The target was a DUF3718 domain-containing protein from Pseudidiomarina, and the binder was a nanobody. Residues are numbered sequentially along each chain.

Target sequence: MLLLAAIGTLLPITPVSAQALSGTDELALVFCTYVRDNDSNRLRSKLRAERLRMRDIYSSVRCNDSSLIQFALRHKSYDIGRYIASSVEPEDIQASGDYEWARQHQLLDNPIGQVLRARLTQ
Starting nanobody, the first current lead: QVQLVESGGGLVQPGGSLRLSCAASGFTLSKYLMGWFRQDPGKEREFVAALFKKGDAAAYADSVKGRFTISRDNAKNTLYLQMNNPKPEDTAVYYCARMSEFSAYNPLRGVSYWGQGTQVTVSS

Co-folded model of the target and the binder:
């Protein structure tokens, strides 16, 4: 707790921690956290609890400007990344530029890259 | 020009219901991620609900889950928030939003356009 000794009748200090965000922050952060931690089981459970499907939200969700697949690749989260890459439409992978992004970053030689290649060569 | 105009706000009794509308113009509402946010006096805007572009997929803040329903009418290019069983804590200005993304680290930056807001007051 930061206590400031106010002299006289100076303006009150706004709470520093009062900006705890909720809603979009919490849900999107949970998805991104599970992807970072390679926790496919918790992601699946959270999607079920929220009555969401990965294929319906994938094109909209961002983790620090990365798609969920790109975020999984950066964090070497191969179990959850394979699940996501197998669960979404190839058109959404193409629209996000995930294959080309992974190719440019030399991140195709891994289990997620194998799924990306298989999904886009149909 | 993109425009979002909220309506339907007002005074409602606890346990009643109220439906907010957001008429969109300048774009096809069903092709975008849409949301409802609200703001208490002296606080930052907080997320209430989002309607994803695909299917009927919707996300809700925990505080409104099971009581509020987001929906759209594509023929009227209008977004709705059905507020059932409102509580005094739901008193706020409600904003319609067109969102660019559902972002983990900067959720308000993921809003491209805001409506002007409509006041909802739940009597105690």
């Amino acid at each position: 707790m930061l206590l400031l000794a106010a002299i006289g009748t100076l303006l009150p200090i706004t709470p520093v921690s009062a900006q705890a965000l909720s809603g979009t922050d919490e849900l999107a952060l949970v998805f991104c956290t599970y992807v970072r931690d390679n926790d496919s089981n918790r992601l699946r459970s959270k999607l079920r609890a929220e009555r969401l499907r990965m294929r319906d939200i994938y094109s909209s969700v961002r983790c620090n400007d990365s798609s969920l697949i790109q975020f999984a690749l950066r964090h070497k989260s191969y179990d959850i990344g394979r699940y996501i890459a197998s669960s979404v439409e190839p058109e959404d992978i193409q629209a996000s530029g995930d294959y080309e992004w992974a190719r440019q970053h030399q991140l195709l030689d891994n289990p997620i890259g194998q799924v990306l290649r298989a999904r886009l060569t149909q | 020009q993109v425009q979002l105009v909220e309506s339907g706000g007002g005074l409602v009794q606890p346990g009643g219901s109220l439906r907010l509308s957001c008429a969109a113009s300048g774009f096809t509402l069903s092709k975008y991620l849409m949301g409802w946010f609200r703001q208490d006096p002296g606080k930052e805007r907080e997320f209430v609900a989002a309607l994803f572009k695909k299917g009927d997929a919707a996300a809700y803040a925990d505080s409104v889950k099971g009581r509020f329903t987001i929906s759209r009418d594509n023929a009227k290019n209008t977004l709705y928030l059905q507020m059932n069983n409102p509580k005094p804590e739901d008193t706020a200005v409600y904003y319609c939003a067109r969102m660019s993304e559902f972002s983990a680290y900067n959720p308000l930056r993921g809003v491209s356009y805001w409506g002007q807001g409509t006041q909802v007051t739940v009597s105690s």

Every structure and every effect on binding described here was computed, not measured, so each should be read as a prediction.

The first candidate carried Phe52Ile/Pro107Val. In the current lead, the binder's Phe52, in CDR2, lay against the target's Ile57 and Ser60, while Pro107, in CDR3, rested on the target's Asp25. Predicted binding was much reduced, and the starting design remained the current lead. The model gave no reliable placement for this candidate, so its new contacts cannot be described. One likely reason is that Ile52, smaller than Phe and without its aromatic ring, filled the space beside Ile57 less well. The part played by Val107 cannot be separated out.

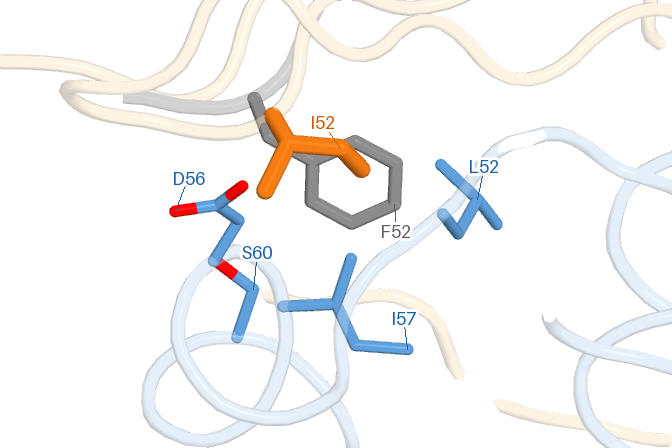
Close-up of Phe52Ile laid onto the earlier design's pose, with the old side chain in gray, the new one in orange and the target's Leu52, Asp56, Ile57 and Ser60 in blue. Throughout, dashed lines are the polar contacts of just the one model drawn; the discussion ignores those that don't recur across predictions.

Next came Ala59Pro/Ala104Ser. Ala59, at the end of CDR2, only grazed the target's Leu27. Ala104, in CDR3, sat against Leu29, Cys32 and Ala28 of the target, and its backbone hydrogen-bonded with the backbone of Arg62. This candidate was predicted to bind far more weakly and was not carried forward. Again the modelled pose could not be trusted. Proline is rigid and may have disturbed the CDR2 backbone, but the pair was tried together, so neither replacement can be singled out.

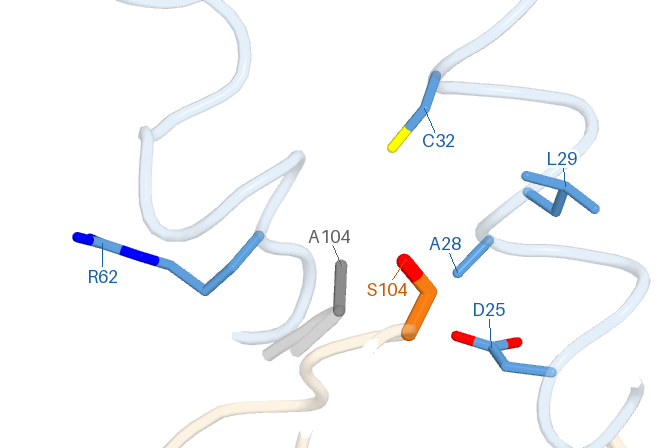
Close-up of Ala104Ser with the target's Asp25, Ala28, Leu29, Cys32 and Arg62.

The following candidate combined Glu101Asp/Pro107Glu, both in CDR3. Glu101 lay along the target's Arg62 but also had Asp65, of the same charge, nearby. Pro107 touched the target's Asp25. The result was a poorer predicted binder, and the current lead stayed in place. The binder shifted on the target: Asp101 now met Ser60 instead of Arg62, and Glu107 held no lasting contact. Phe52 reached the target's Leu52, the side chain of Lys53 hydrogen-bonded to the backbone of Ser59, and Tyr105 hydrogen-bonded to Thr33. In exchange, Lys54 left Asp56 and Phe102 left Ala28, while Asp62 moved away from the like-charged Glu26. Asp has the same charge as Glu on a shorter side chain, which may be why the contact with Arg62 was lost.

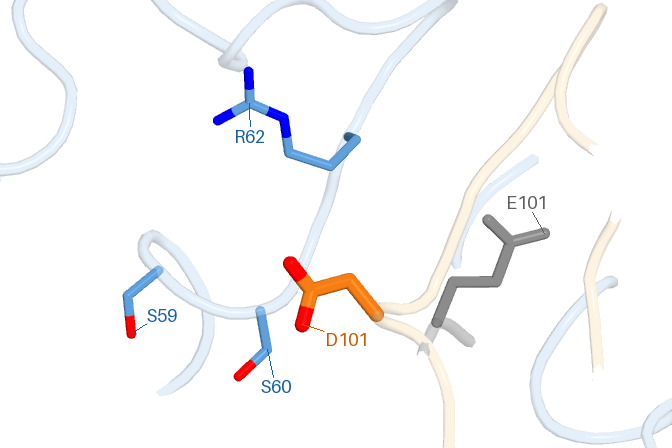
Close-up of Glu101Asp, the old binder laid onto the new pose, with the target's Ser59, Ser60 and Arg62.

Another candidate took Ala57Leu/Glu101Arg. The binder's Ala57, in CDR2, lightly brushed the target's Leu52 and Asp56; Glu101 had the same surroundings as before, Arg62 and Asp65. Predicted binding fell sharply, and the replacements were dropped. No dependable pose emerged. Arg101 would have brought a positive charge towards the target's positively charged Arg62, a plausible source of repulsion, though the bulkier Leu57 may have contributed.

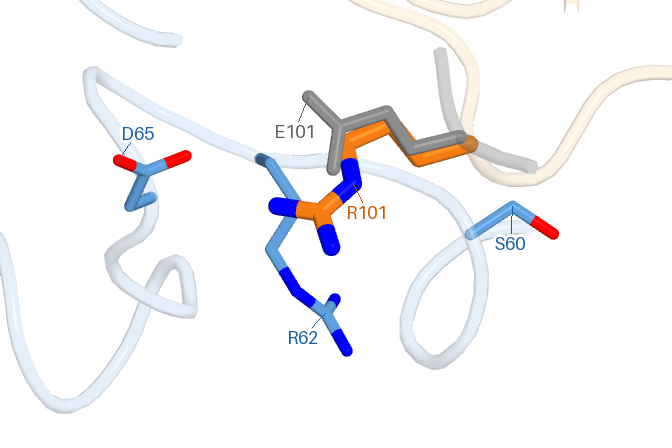
Close-up of Glu101Arg laid onto the earlier design's pose, with the target's Ser60, Arg62 and Asp65.

Phe102Ser/Arg109Glu was then tried. Phe102, in CDR3, was the most deeply engaged residue of the binder: its side chain lay among the target's Thr24, Leu27, Ala28, Ser60 and Val61, and its backbone hydrogen-bonded with the backbones of Ser60 and Arg62. Arg109 only skimmed the target's Asp65. This was a much poorer predicted binder, and the current lead did not change. Its placement was too uncertain to read contacts from. Ser is small and polar, so it probably could not replace the apolar contact Phe102 made with Leu27 and Val61. Glu109 also put a negative charge near Asp65, and the two effects were not separated.

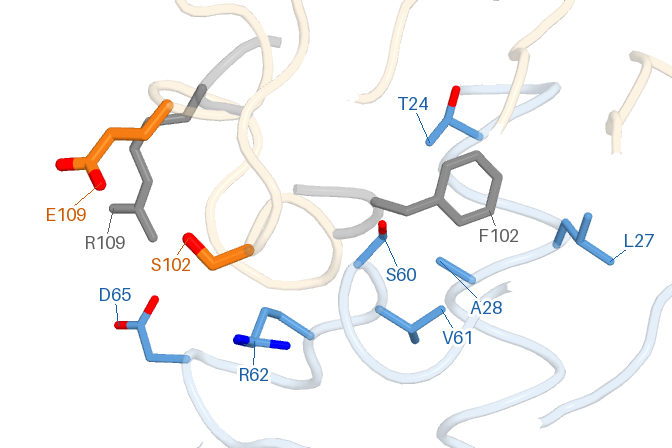
Close-up of Phe102Ser/Arg109Glu laid onto the earlier design's pose, with the target's Thr24, Leu27, Ala28, Ser60, Val61, Arg62 and Asp65.

The next candidate was Met99Ile/Phe102Thr. Met99, at the base of CDR3, had no lasting contact with the target, whereas Phe102 held the apolar and backbone contacts just described. The change was predicted to impair binding severely, and it was set aside. The model offered no firm pose. Thr, like Ser, is much smaller than Phe and carries a polar group, which probably suits the surface around Leu27 and Val61 poorly.

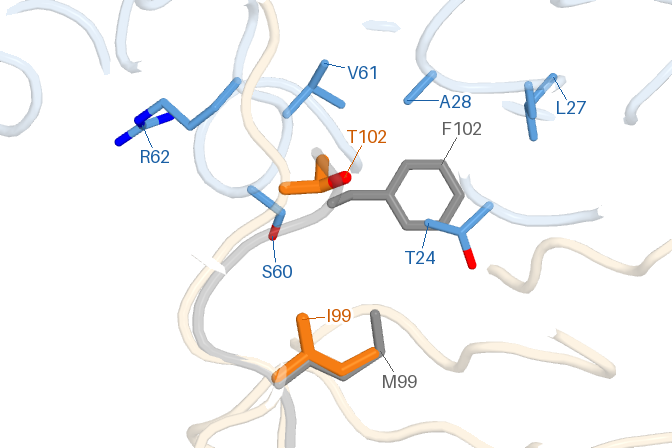
Close-up of Phe102Thr/Met99Ile laid onto the earlier design's pose, with the target's Thr24, Leu27, Ala28, Ser60, Val61 and Arg62.

Lys54Arg/Asn106Gly followed. Lys54, in CDR2, lay against the target's Asp56 and formed a salt bridge with Asp92; Asn106, in CDR3, had no lasting contact. Predicted binding was improved, and this candidate became the current lead. Arg54 kept both the contact with Asp56 and the salt bridge, and Gly106 still touched nothing for long. The binder shifted slightly in its surroundings: Asp62 exchanged its place near Glu26 for a hydrogen bond to Thr24, and Tyr105 gained one to Asn64, while Phe102 left Ser60 and Ala104 left Ala28. Arg keeps the positive charge that suits this acidic patch, but the contacts do not show which replacement brought the gain.

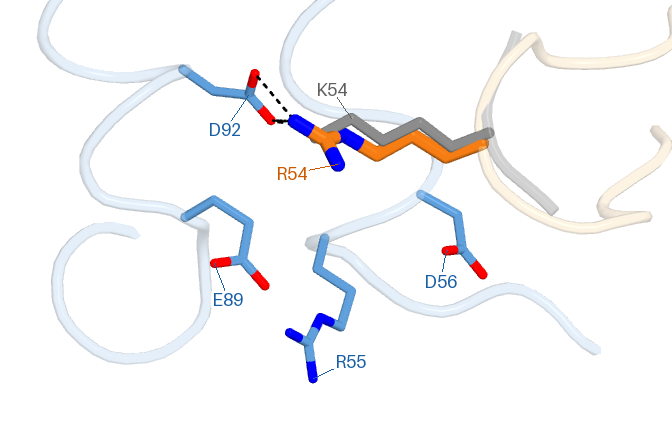
Close-up of Lys54Arg with the target's Arg55, Asp56, Glu89 and Asp92.

On this new lead, Phe102Pro/Tyr105Met was tested. Phe102 now lay against the target's Leu27, Ala28 and Val61, with its backbone bonds to Ser60 and Arg62 intact. Tyr105 both touched and hydrogen-bonded to Asn64. The candidate was predicted to bind much more weakly, and the current lead was kept. The pose moved. Pro102 met Thr24, Asp25 and Ala28 but kept only the backbone bond with Arg62, while Met105 turned to Leu29, Cys32, Thr33 and Phe71. Phe47 and Phe52 gained contacts around Ser22, Gly23 and Thr24, but Arg54 lost Asp56 and Asp62 lost its bond to Thr24. Pro is smaller and more rigid than Phe, which may explain the lost contacts with Leu27 and Val61.

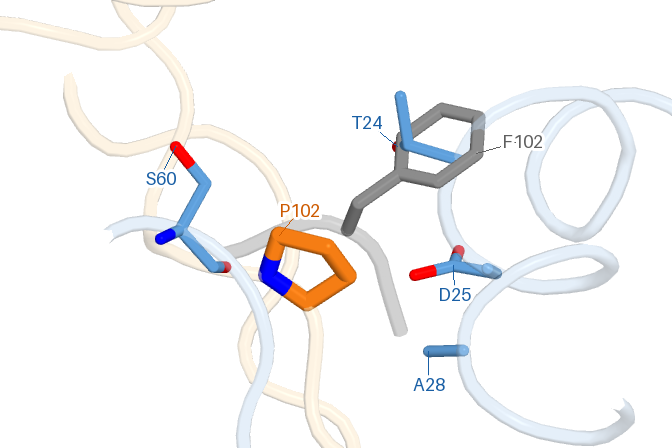
Close-up of Phe102Pro, the old binder laid onto the new pose, with the target's Thr24, Asp25, Ala28 and Ser60.

Then came Phe102Asp/Ser103Ala. Phe102 had the contacts given above, and its neighbor Ser103 merely brushed the target's Ala28 and Arg62. Predicted binding was much reduced, and nothing was carried forward. The model could not place the binder with any certainty. A charged Asp among Leu27, Ala28 and Val61 is an unfavorable match, which is the likelier cause, although Ala103 was never tested alone.

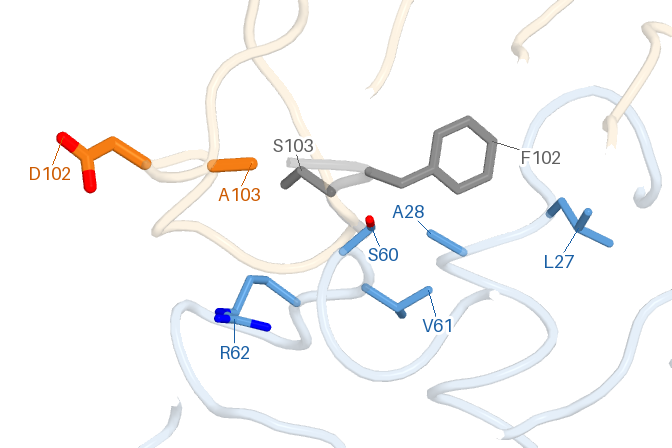
Close-up of Phe102Asp/Ser103Ala laid onto the earlier design's pose, with the target's Leu27, Ala28, Ser60, Val61 and Arg62.

Leu33Ile/Phe102Leu kept both positions apolar. Leu33, in CDR1, grazed the target's Ser60, and Phe102 was still set against Leu27, Ala28 and Val61. It proved a far poorer predicted binder, leaving the current lead as it was. Ile33 made a fuller contact with Ser60, and Leu102 retained both backbone bonds, but its side chain no longer had any notable contact. Arg54 also left Asp56, and Asp62 lost its bond to Thr24. Leu is smaller than Phe, and probably did not fill the same space.

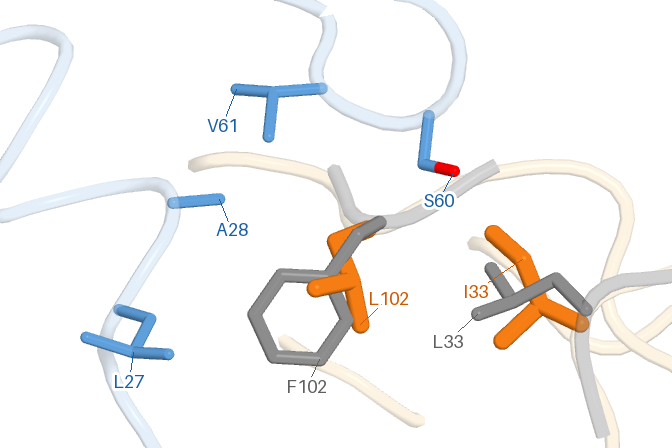
Close-up of Phe102Leu/Leu33Ile with the target's Leu27, Ala28, Ser60 and Val61.

Ala104Ser returned, this time as Ala104Ser/Pro107Ile. Ala104 rested on the target's Leu29 and Cys32, with its backbone bond to Arg62, and Pro107 now only skimmed Asp25. The pair was predicted to improve binding and was carried forward as the current lead. Ser104 stayed against Cys32, kept the backbone bond, and added side-chain hydrogen bonds to both the backbone and the side chain of Asn64. Ile107 made a fuller contact with Asp25, and Phe47 reached Thr24. Some contacts were given up: Asp62 with Thr24, Phe102 with Ala28, and the hydrogen bond of Tyr105 to Asn64. The hydroxyl group of Ser104, which Ala lacks, likely helped, but Ile107 may share the credit.

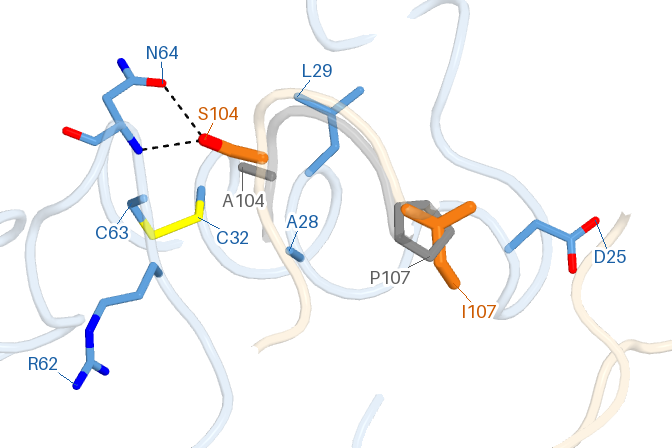
Close-up of Ala104Ser/Pro107Ile with the target's Asp25, Ala28, Leu29, Cys32, Arg62, Cys63 and Asn64.

The next candidate introduced two prolines, Ala58Pro/Tyr105Pro. Ala58, in CDR2, grazed the target's Glu50 and Leu52, and Tyr105 lay against Asn64. Predicted binding was reduced, and the current lead stood. Both prolines kept roughly the contacts of the residues they replaced. Phe102 even regained Ala28 and Ser60, and Ser104 gained Ala28, while Phe47 lost Thr24 and Asp25 and Phe52 lost Leu52. These contacts do not clearly account for the result.

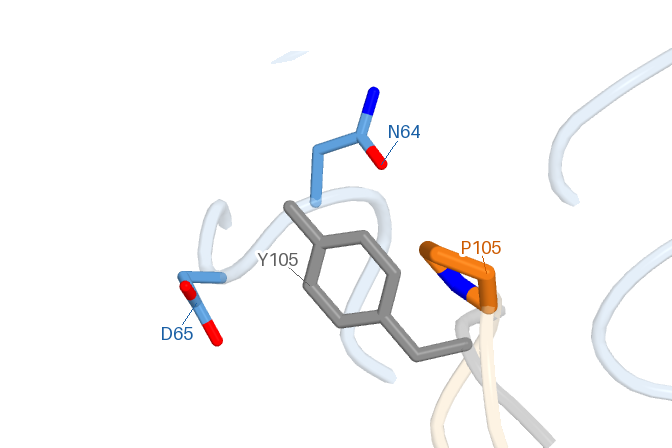
Close-up of Tyr105Pro with the target's Asn64 and Asp65.

Ala58Tyr/Ser103Tyr placed a large aromatic ring at two positions with only slight contacts: Ala58 beside Glu50 and Leu52, Ser103 beside Ala28 and Arg62. The candidate was predicted to bind far more weakly and was dropped. Its pose was not dependable. There may have been too little room for the extra bulk at one or both positions.

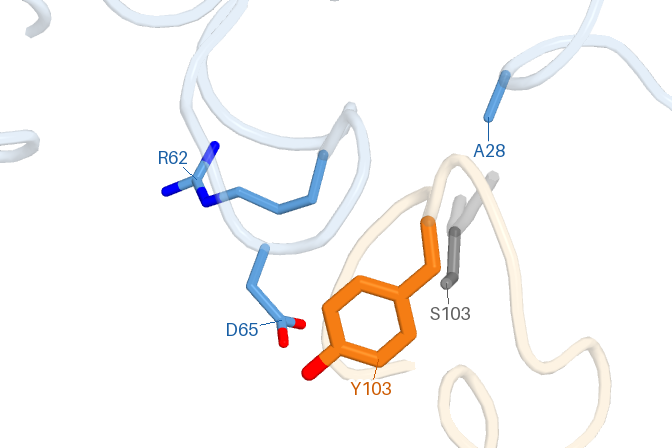
Close-up of Ser103Tyr laid onto the earlier design's pose, with the target's Ala28, Arg62 and Asp65.

After that came Leu33Glu/Phe52Val. Leu33 by now lay against the target's Ser60, and Phe52 was in contact with Leu52, Ile57 and Ser60. Predicted binding dropped heavily, and the current lead was retained. No trustworthy placement was obtained. Val is much smaller than Phe and probably left the apolar contact with Leu52 and Ile57 poorly filled; the charge of Glu33 may have added to the loss.

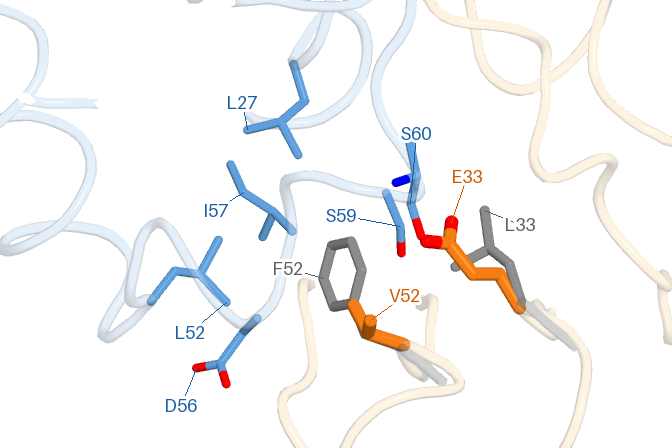
Close-up of Phe52Val/Leu33Glu laid onto the earlier design's pose, with the target's Leu27, Leu52, Asp56, Ile57, Ser59 and Ser60.

Gly55Ser/Phe102Met came next. Gly55, in CDR2, had no lasting contact, while Phe102 touched Leu27 and kept its backbone bonds with Ser60 and Arg62. This was a better predicted binder and became the current lead. Met102 preserved all of those contacts, and Ser55 just reached Asp56. Phe52 gained Asp56 and Ser104 regained Leu29, while Phe47 lost Thr24. Met is long, flexible and apolar, which probably let it keep its hold on Leu27, though the share owed to Ser55 is unknown.

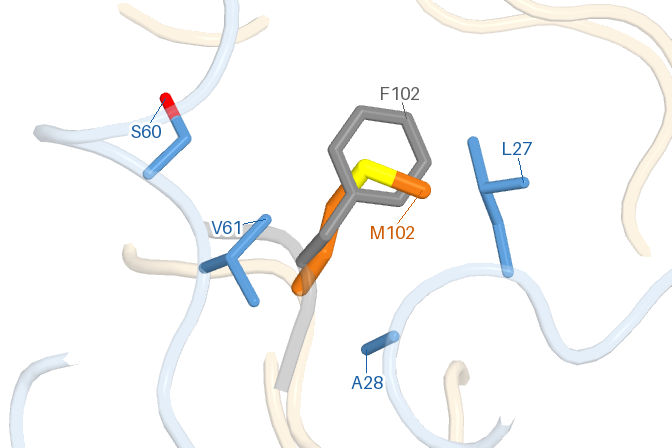
Close-up of Phe102Met with the target's Leu27, Ala28, Ser60 and Val61.

That candidate was the overall best, with predicted binding much improved over the starting design. It combined Lys54Arg, Gly55Ser, Phe102Met, Ala104Ser, Asn106Gly and Pro107Ile.

Final design: QVQLVESGGGLVQPGGSLRLSCAASGFTLSKYLMGWFRQDPGKEREFVAALFKRSDAAAYADSVKGRFTISRDNAKNTLYLQMNNPKPEDTAVYYCARMSEMSSYGILRGVSYWGQGTQVTVSS

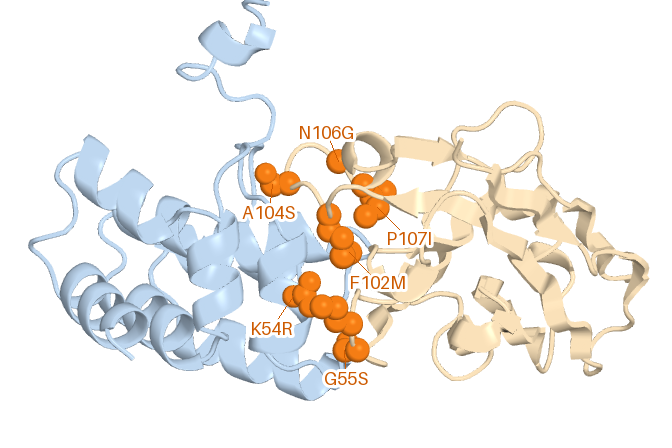
The whole final complex, with the target in pale blue, the binder in pale orange and the side chains that differ from the start as orange spheres.

The predictions favor a binder that meets this target with an apolar center and matched charges around it. Position 102 appears to need a long apolar side chain beside the target's Leu27: Phe served and Met was carried into the best design, while Ser, Thr, Asp, Pro and Leu all appeared in much poorer candidates, each with a second replacement. Position 52 seems to want the full size of Phe against Leu52 and Ile57, since both Ile and Val came with heavy losses. At 54, a positive charge suits the target's Asp56 and Asp92, and Lys65 likewise forms a salt bridge with Glu50. Glu101 is best left alone beside Arg62, as neither Asp nor Arg came through in its place. Ser104 offers hydrogen bonds to Asn64, though it succeeded only alongside Ile107 and failed alongside Pro59. Position 107 tolerated an apolar Ile there, but its own effect remains unresolved. It seems wise to avoid small, polar or charged residues at 102, bulk at 57, 58 and 103, and proline at 58, 59, 102 and 105, always remembering that these replacements were tested in pairs.